A binder that settles on a protein's surface displaces water, so it has to offer oily side chains a close fit and give polar groups new partners. The site here, on a bacterial thymidylate kinase, poses both problems: its helices and loops mix leucine, proline and phenylalanine with polar and charged residues. The binder is a nanobody, numbered sequentially along its chain rather than by an antibody scheme. Every structure and effect on binding described here is computed, not measured.

The target sequence is: MVALSTGALIVFEGIDGTGKSTQLALLSSSLKKEGYDVITTREPTDGKYGRQIRALYSNRVSVSREQELDLFLSDREEHVNEVIGPSLALKKIVLCDRYFLSTAAYQGAAGFDPLDIIERNSFAPMPDLALLLEISPEESIRRITEKRGDLLNDFEQLESLKQVDAIFSAMQLPYIRRIDASKTVGQIHQQISIAVTELLQQLRT

The starting nanobody is: QVQLVESGGGLVQAGGSLRLSCAASGFTFSIQAMAWYRQAPGKEREWVAAIISRTGSTKYADSVKGRFTISRDNAKNTVYLQMNSLKPEDTAVYYCYVQSSGRYWGQGTQVTVSA

A model of the two together, with the target as the first chain:
Amino acid sequence: MVALSTGALIVFEGIDGTGKSTQLALLSSSLKKEGYDVITTREPTDGKYGRQIRALYSNRVSVSREQELDLFLSDREEHVNEVIGPSLALKKIVLCDRYFLSTAAYQGAAGFDPLDIIERNSFAPMPDLALLLEISPEESIRRITEKRGDLLNDFEQLESLKQVDAIFSAMQLPYIRRIDASKTVGQIHQQISIAVTELLQQLRT
Amino acid sequence: QVQLVESGGGLVQAGGSLRLSCAASGFTFSIQAMAWYRQAPGKEREWVAAIISRTGSTKYADSVKGRFTISRDNAKNTVYLQMNSLKPEDTAVYYCYVQSSGRYWGQGTQVTVSA
């Protein structure tokens, strides 16, 4: 069992179609094989507020843009209180699929100031590493369309993804590591492993 | 902004007891999980105990189980470490810790256990 001095929070960010869940699973497996205590999680959660967010996106409920943002913040506060914070206090490596940078990018595309959103997340632990997986919005839609079949609204989806991608691309936070997700699954995993190894060496010393 | 202030350390004979306090100030924390660490001279800092804020659930390092008790007083924003049956091996600087917007450590309080 490899011991860390403290817990570590590693988040996976990026537009859909970048392979975040695949890469999170590979990293989790690799770290567990090395003897680390790893927990995986995601946002939105399956909790009270996460279920309300899903109801919005299935068109069962409609709320204002500010109410939608508040749901994401409430879901994160609950997640931090019940999962992330406790796990970090127990010296676990927490791997989280989406975090507050996703909120900043997607709600920023909806008209909010991304920097204001990040500041409104000051209640949440800062990631030690944010792995921002990047592909072009065009490639993202192609991968999503192949998985789901033929969707005819690609132009509207593309313009939305371009706005989200532009916000992610403009972020200049020191904990962001940008990963070229156009490469093979193994090549992406190797880039991620290098970044994570560097972080964990700092946390062991 | 964020401050963690430990107190209650001192010199005690083996078999004795001490109660450490960690007063938290300068932040609104929605995260209530907090931990105690310790560092003996020439050794790496080691985790001792944690308390999960909302439920009061606690976890301990094997070396202190049954001897140390972590607790909290939410009205005072204070975490305690009750240390009983102290051994010379418990000699260290004890640190309170929270991981919130960043990693925050107190300045530490010295605990010395004489044989």
């Amino acid at each position: 069992m490899v011991a860390l001095s403290t817990g570590a929070l590693i988040v996976f960010e990026g537009i859909d179609g970048t392979g975040k869940s695949t890469q999170l699973a590979l990293l989790s497996s690799s770290l567990k094989k090395e003897g680390y205590d790893v927990i995986t999680t995601r946002e939105p959660t399956d909790g009270k507020y996460g279920r309300q967010i899903r109801a919005l996106y299935s068109n069962r409920v409609s709320v204002s843009r500010e109410q939608e943002l508040d749901l994401f913040l409430s879901d994160r506060e609950e997640h931090v209180n019940e999962v992330i914070g406790p796990s970090l206090a127990l010296k676990k490596i927490v791997l989280c699929d989406r975090y507050f940078l996703s909120t900043a990018a997607y709600q920023g595309a909806a008209g909010f100031d991304p920097l204001d959103i990040i500041e409104r997340n000051s209640f949440a632990p800062m990631p030690d590493l944010a792995l921002l997986l990047e592909i072009s919005p065009e490639e993202s839609i192609r991968r999503i369309t192949e998985k789901r079949g033929d969707l005819l609204n690609d132009f509207e989806q593309l313009e939305s993804l371009k706005q989200v991608d532009a916000i992610f691309s403009a972020m200049q936070l020191p904990y962001i590591r940008r990963i070229d997700a156009s490469k093979t699954v193994g090549q992406i995993h190797q880039q991620i492993s290098i970044a994570v190894t560097e972080l964990l060496q700092q946390l062991r010393t | 902004q964020v401050q963690l202030v430990e107190s209650g350390g001192g010199l005690v004979q083996a078999g004795g007891s001490l109660r450490l306090s960690c007063a938290a100030s300068g932040f609104t924390f929605s995260i209530q999980a907090m931990a105690w660490y310790r560092q003996a001279p020439g050794k790496e800092r080691e985790w001792v105990a944690a308390i999960i804020s909302r439920t009061g659930s606690t976890k301990y390092a094997d070396s202190v189980k049954g001897r140390f008790t972590i607790s909290r007083d939410n009205a005072k924003n204070t975490v305690y470490l009750q240390m009983n049956s102290l051994k010379p091996e418990d000699t260290a600087v004890y640190y309170c810790y929270v991981q919130s917007s960043g990693r925050y450590w107190g300045q530490g309080t010295q605990v010395t256990v004489s044989a």

Does I31L enhance predicted affinity, given that the binder's Ile31, in CDR1, only grazes the target's Val80 and Phe123? No, affinity is diminished relative to the start. Leu31 lies against the target's Glu77 instead, and the binder's Arg54 gains a salt bridge to Glu82. Trading oily neighbours for a charged one may suit leucine poorly.

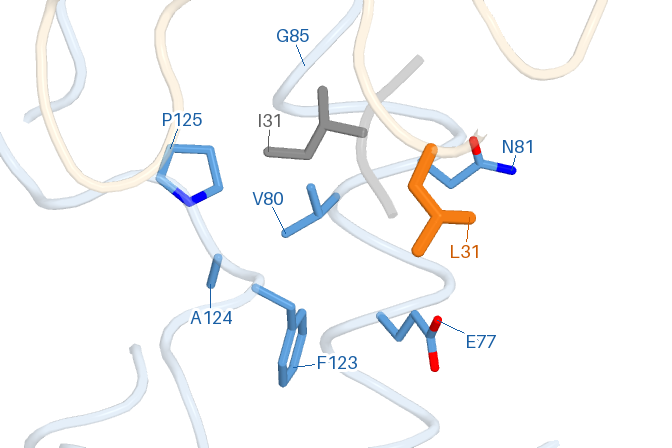
I31L is shown near the target's Glu77, Val80 and Phe123, with the old side chain gray, the new one orange and target residues blue. Dashes in these pictures mark polar contacts in a single prediction; only those that persist from model to model count as bonds in the text.

Phe29, also in CDR1, has no steady contact with the target. Does F29S weaken predicted binding? No, it strengthens it greatly, and this becomes the best design so far. Ser29 merely brushes the target's Ser122 and Phe123, but the pose shifts. The binder's Gln32 now rests on Val80 and Gly85, and its Arg54 on Glu82, while some contacts go, including a backbone hydrogen bond to the target's Met126. The benefit probably comes from this reseating more than from serine's own contacts.

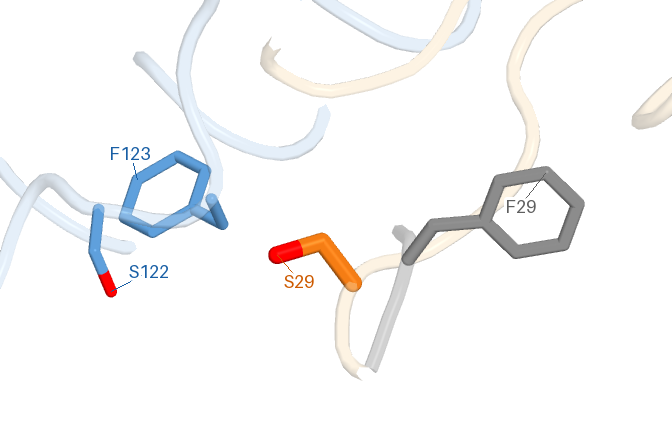
F29S is shown beside the target's Ser122 and Phe123.

In CDR2, Ile52 sits against the target's Pro86. How does I52K fare in the prediction? Far worse than the best design so far, with no reliable pose. A proline ring offers a nonpolar surface that suits isoleucine and probably cannot compensate for burying lysine's charge.

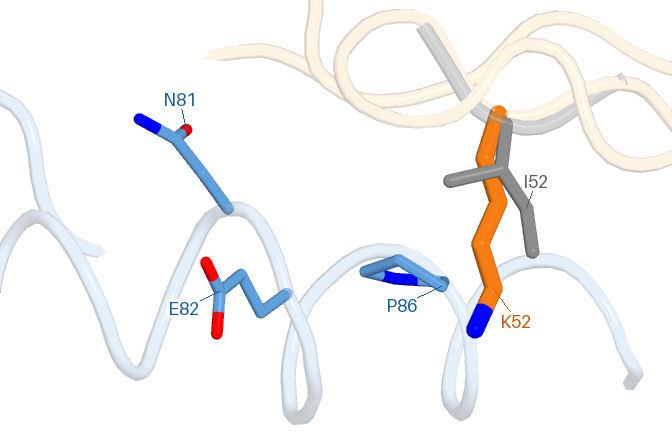
I52K is laid onto the earlier pose, near the target's Asn81, Glu82 and Pro86.

Arg103, in CDR3, lies against the target's Thr6, hydrogen-bonds to the Gly7 backbone and forms a salt bridge with Asp128. Is R103Q predicted to be deleterious? Yes. The nanobody adopts a different pose, where Gln103 only skims the target's Leu115, Ile118, Glu119 and Leu173. Shorter and uncharged, glutamine cannot supply the salt bridge that seems to help hold the earlier pose.

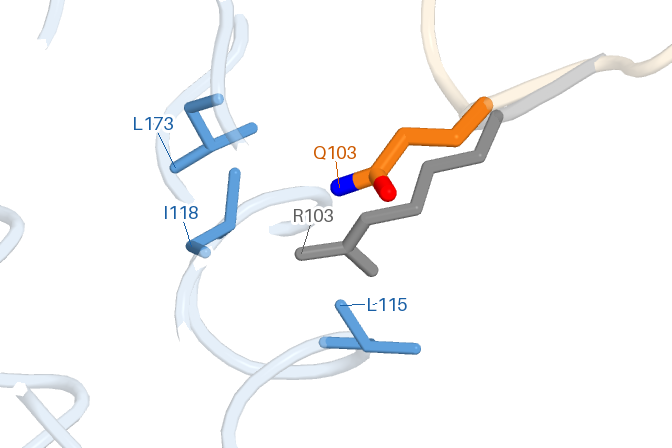
R103Q is shown near the target's Leu115, Ile118 and Leu173, with the old binder laid onto the new pose.

Ala33 in CDR1 lightly touches the target's Gly85, Pro86 and Ala89, while Ser101 in CDR3 rests on Phe123. Does A33N+S101D weaken or strengthen modelled binding? It weakens it greatly, leaving no trustworthy pose. Both changes bring strongly polar groups to nonpolar surfaces, but their effects cannot be separated.

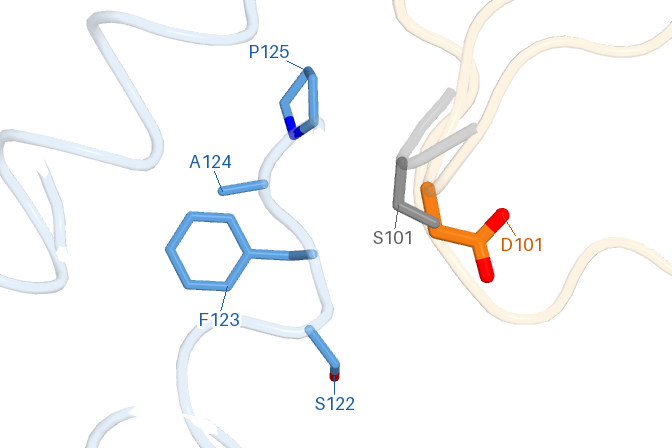
S101D is laid onto the earlier pose, beside the target's Ser122, Phe123 and Pro125.

Does R103E, which reverses the charge facing the target's Thr6, Gly7 and Asp128, enhance predicted affinity? No, it is sharply diminished. The pose again differs, with Glu103 just reaching the target's Leu115 and Leu173. Repulsion from Asp128 could explain why an acid does so poorly.

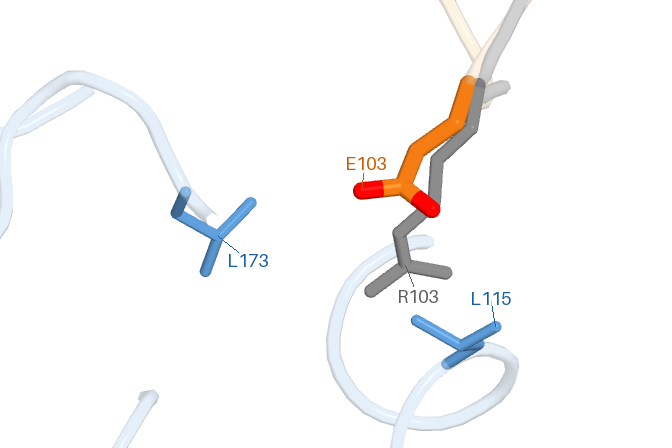
R103E is shown near the target's Leu115 and Leu173, with the old binder laid onto the new pose.

In CDR2, Arg54 leans on the target's Glu82 and forms a salt bridge with it, while Thr55 has no lasting contact. Does R54S+T55S weaken predicted binding? No, it strengthens it, and both changes join F29S in the best design so far. Ser54 hydrogen-bonds to the target's Asn81 backbone, Ser55 stays free, and framework Arg45 gains a backbone hydrogen bond to the target's Lys91. A short hydrogen bond may be worth more here than a flexible salt bridge, though neither change is tested alone.

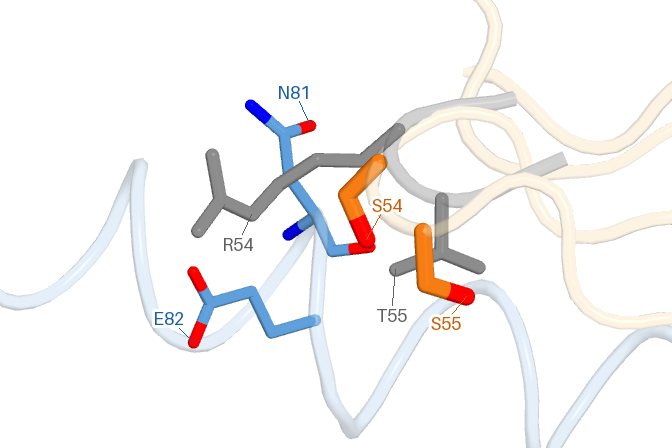
R54S+T55S is shown beside the target's Asn81 and Glu82.

The binder's Gln32 now nestles among the target's Val80, Asn81, Gly85 and Pro125, and its Ala33 grazes Pro86 and Ala89. How is Q32N+A33Y expected to fare? Far worse, and the nanobody cannot be placed reliably. Tyrosine may be too bulky so close to the helix, but the shortened residue 32 could also contribute.

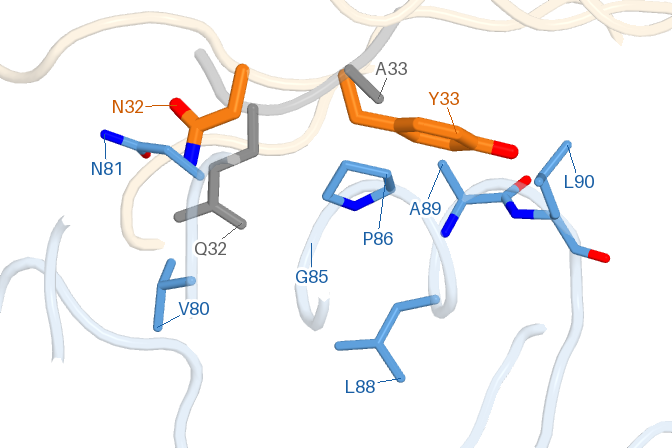
Q32N+A33Y is laid onto the earlier pose, by the target's Val80, Asn81, Gly85, Pro86 and Ala89.

Ser53, in CDR2, makes no consistent contact with the target. Is S53T deleterious to predicted binding? No, it is about neutral, and is not kept. Thr53 also stays clear, so its extra methyl probably matters little, although the bond from the binder's Arg45 to Lys91 disappears.

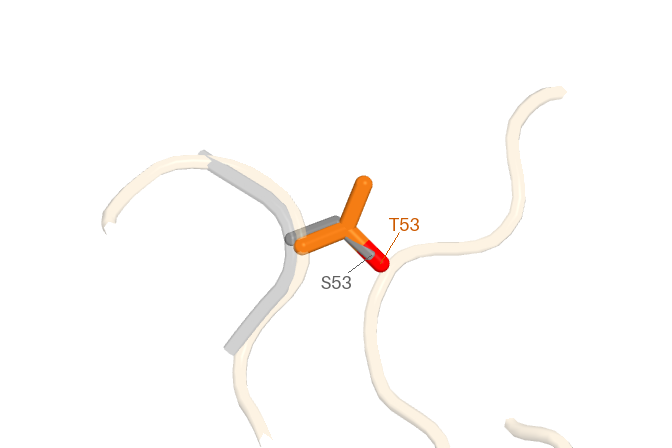
S53T is shown with no target residue close enough to draw.

Does Q32N alone, shortening the side chain that meets the target's Val80, Asn81, Gly85 and Pro125, weaken or strengthen computed binding? It weakens it. Asn32 hydrogen-bonds to Asn81 and keeps Gly85, but no longer lies against Val80 or Pro125. Glutamine's extra reach seems more valuable than the new bond. The milder loss also suggests that Tyr33 added to the harm in the earlier pair.

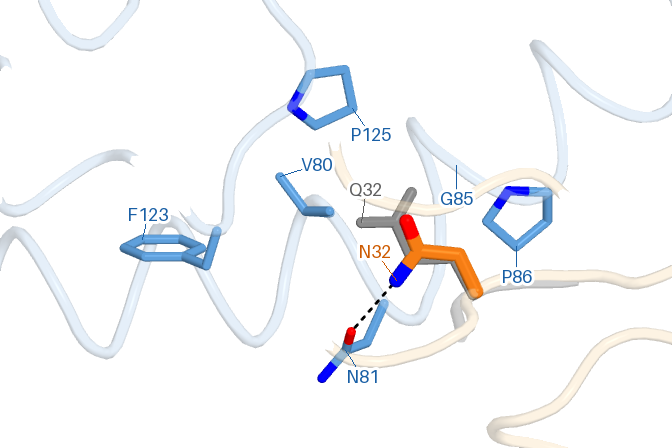
Q32N is shown among the target's Val80, Asn81, Gly85 and Pro125.

In CDR3, Ser100 brushes the target's Pro125 and Ser101 rests on Phe123. Does S100P+S101Y enhance predicted affinity? No, it is greatly diminished, and no credible pose emerges. Proline could constrain the loop and tyrosine could crowd it, so either may be responsible.

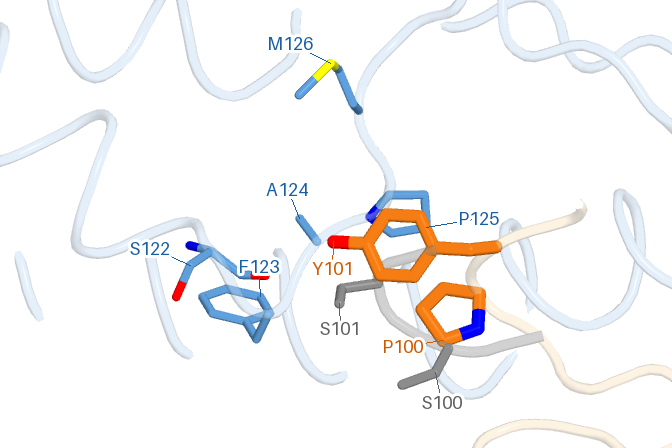
S100P+S101Y is laid onto the earlier pose, beside the target's Phe123, Pro125 and Met126.

Does S101F, a single change at the serine touching the target's Phe123, weaken predicted binding? Yes, it does. Phe101 lies against the target's Ser122 and Met126 and makes a backbone hydrogen bond with Met126, giving up Phe123. These contacts do not readily explain the loss, though the ring may fit this spot less well than serine.

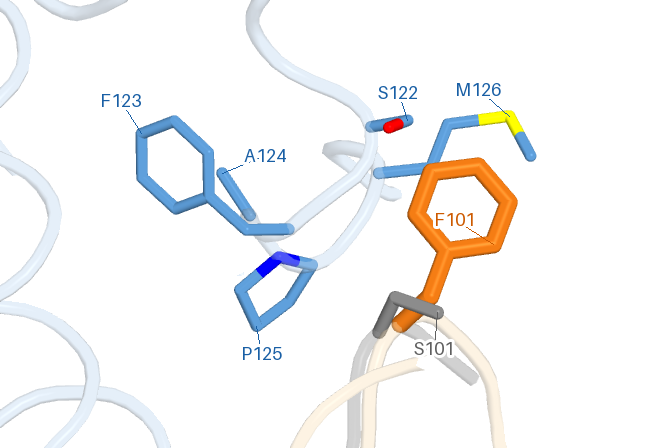
S101F is shown near the target's Ser122, Phe123 and Met126.

The binder's Ala35, in CDR1, just reaches the target's Ala89, and its Arg103 still holds Thr6, Gly7 and Asp128. How does A35T+R103S fare in the model? Far worse, with no dependable pose. Losing arginine is a likely cause, given the earlier replacements, but this pair cannot isolate it.

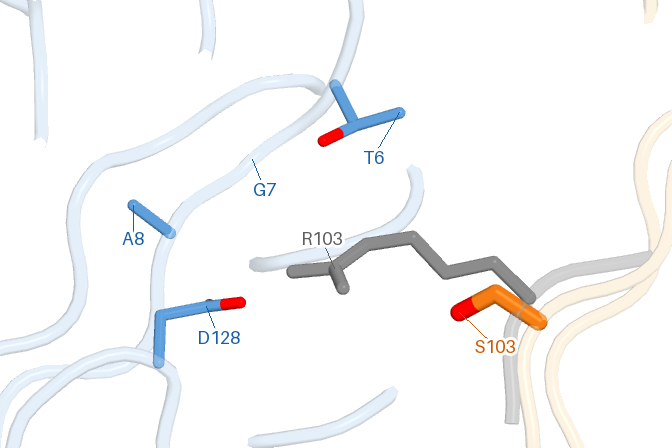
R103S is laid onto the earlier pose, near the target's Thr6, Gly7 and Asp128.

Gln99, in CDR3, fits against the target's Gly85 and Leu88. Is Q99Y predicted to be deleterious? Yes, severely, and the pose becomes uncertain. Glycine lets a partner approach the helix closely, and a rigid ring may not fit where flexible glutamine does.

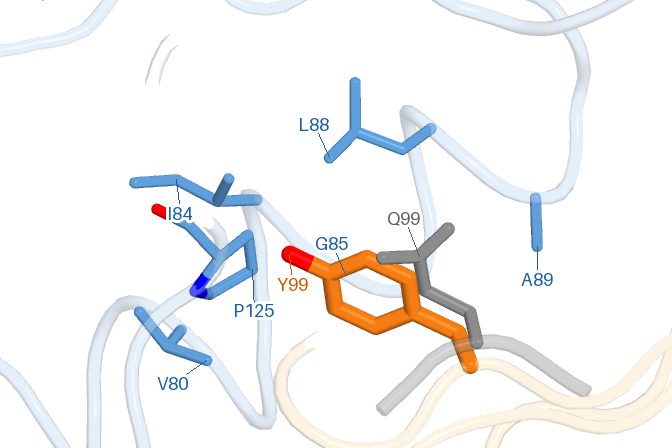
Q99Y is laid onto the earlier pose, by the target's Ile84, Gly85 and Leu88.

In CDR1, Ser30 skims the target's Glu77 and Asn81, and Ala33 skims Pro86 and Ala89. Does S30H+A33V weaken or strengthen predicted binding? Neither: it holds about steady, and the pair is not kept. His30 grazes Asn81, while Val33 sits more firmly on Pro86 and Ala89. The binder's Ser101 gains a hydrogen bond to the Ser122 backbone, but its Trp105 loses Thr6, so gains and losses may cancel.

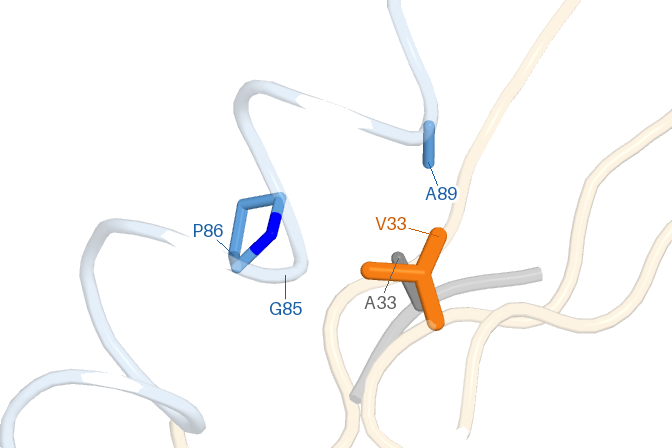
A33V is shown beside the target's Gly85, Pro86 and Ala89.

Does R103S alone, at the arginine bonded to the target's Thr6, Gly7 and Asp128, enhance predicted affinity? No, it is greatly diminished. Ser103 makes no steady contact, and the binder's Arg45 loses its bond to Lys91. Serine appears too short and lacks the needed charge. This change could by itself account for the earlier loss alongside A35T, whose own effect remains unknown.

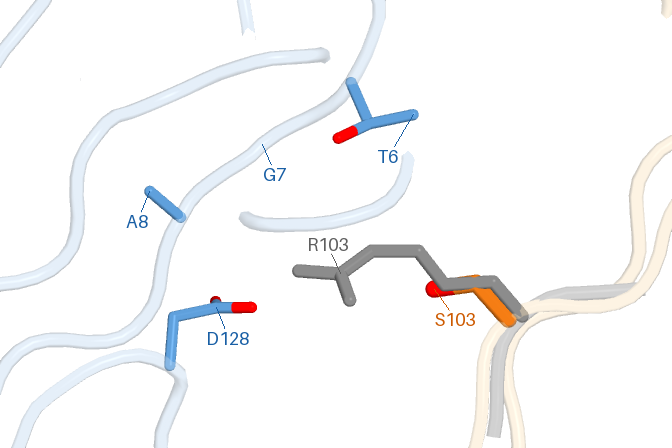
R103S is shown near the target's Thr6, Gly7 and Asp128.

The best design overall carries F29S+R54S+T55S. It is predicted to bind far better than the start, with a confidently modelled interface.

Its sequence is: QVQLVESGGGLVQAGGSLRLSCAASGFTSSIQAMAWYRQAPGKEREWVAAIISSSGSTKYADSVKGRFTISRDNAKNTVYLQMNSLKPEDTAVYYCYVQSSGRYWGQGTQVTVSA

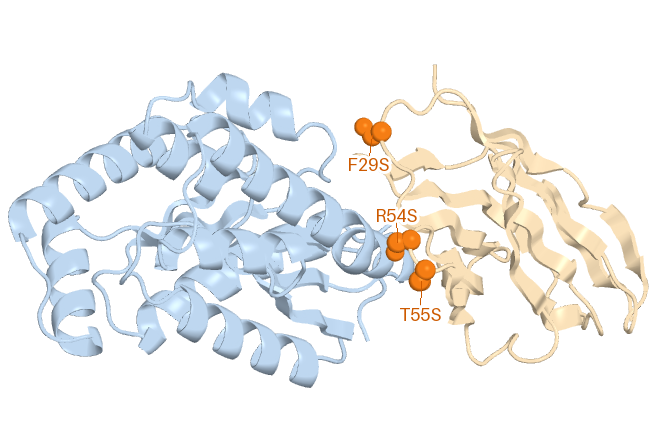
The final complex is shown with the target pale blue, the binder pale orange and the side chains that differ from the start as orange spheres.

Against this target, the predictions favor a long, positive side chain at binder position 103, where arginine joins Thr6, Gly7 and Asp128. Along the target's helix, they favor glutamine at binder positions 32 and 99 and a nonpolar residue at 52 against Pro86. Small serines suit binder positions 29 and 101, near the target's Phe123, and the pair at 54 and 55. Left unchanged throughout, the binder's Tyr37, Trp47, Ala50, Lys59 and Tyr97 cover the target's Ala89 to Lys91, and its Trp105 covers Thr6.

The predictions argue against replacing Arg103, shortening Gln32, swapping Ile31 for leucine, putting lysine at 52, or adding aromatic bulk at 99, 101 and probably 33. An extra hydrogen bond or salt bridge does not guarantee better predicted binding here, and close fit often seems to matter more.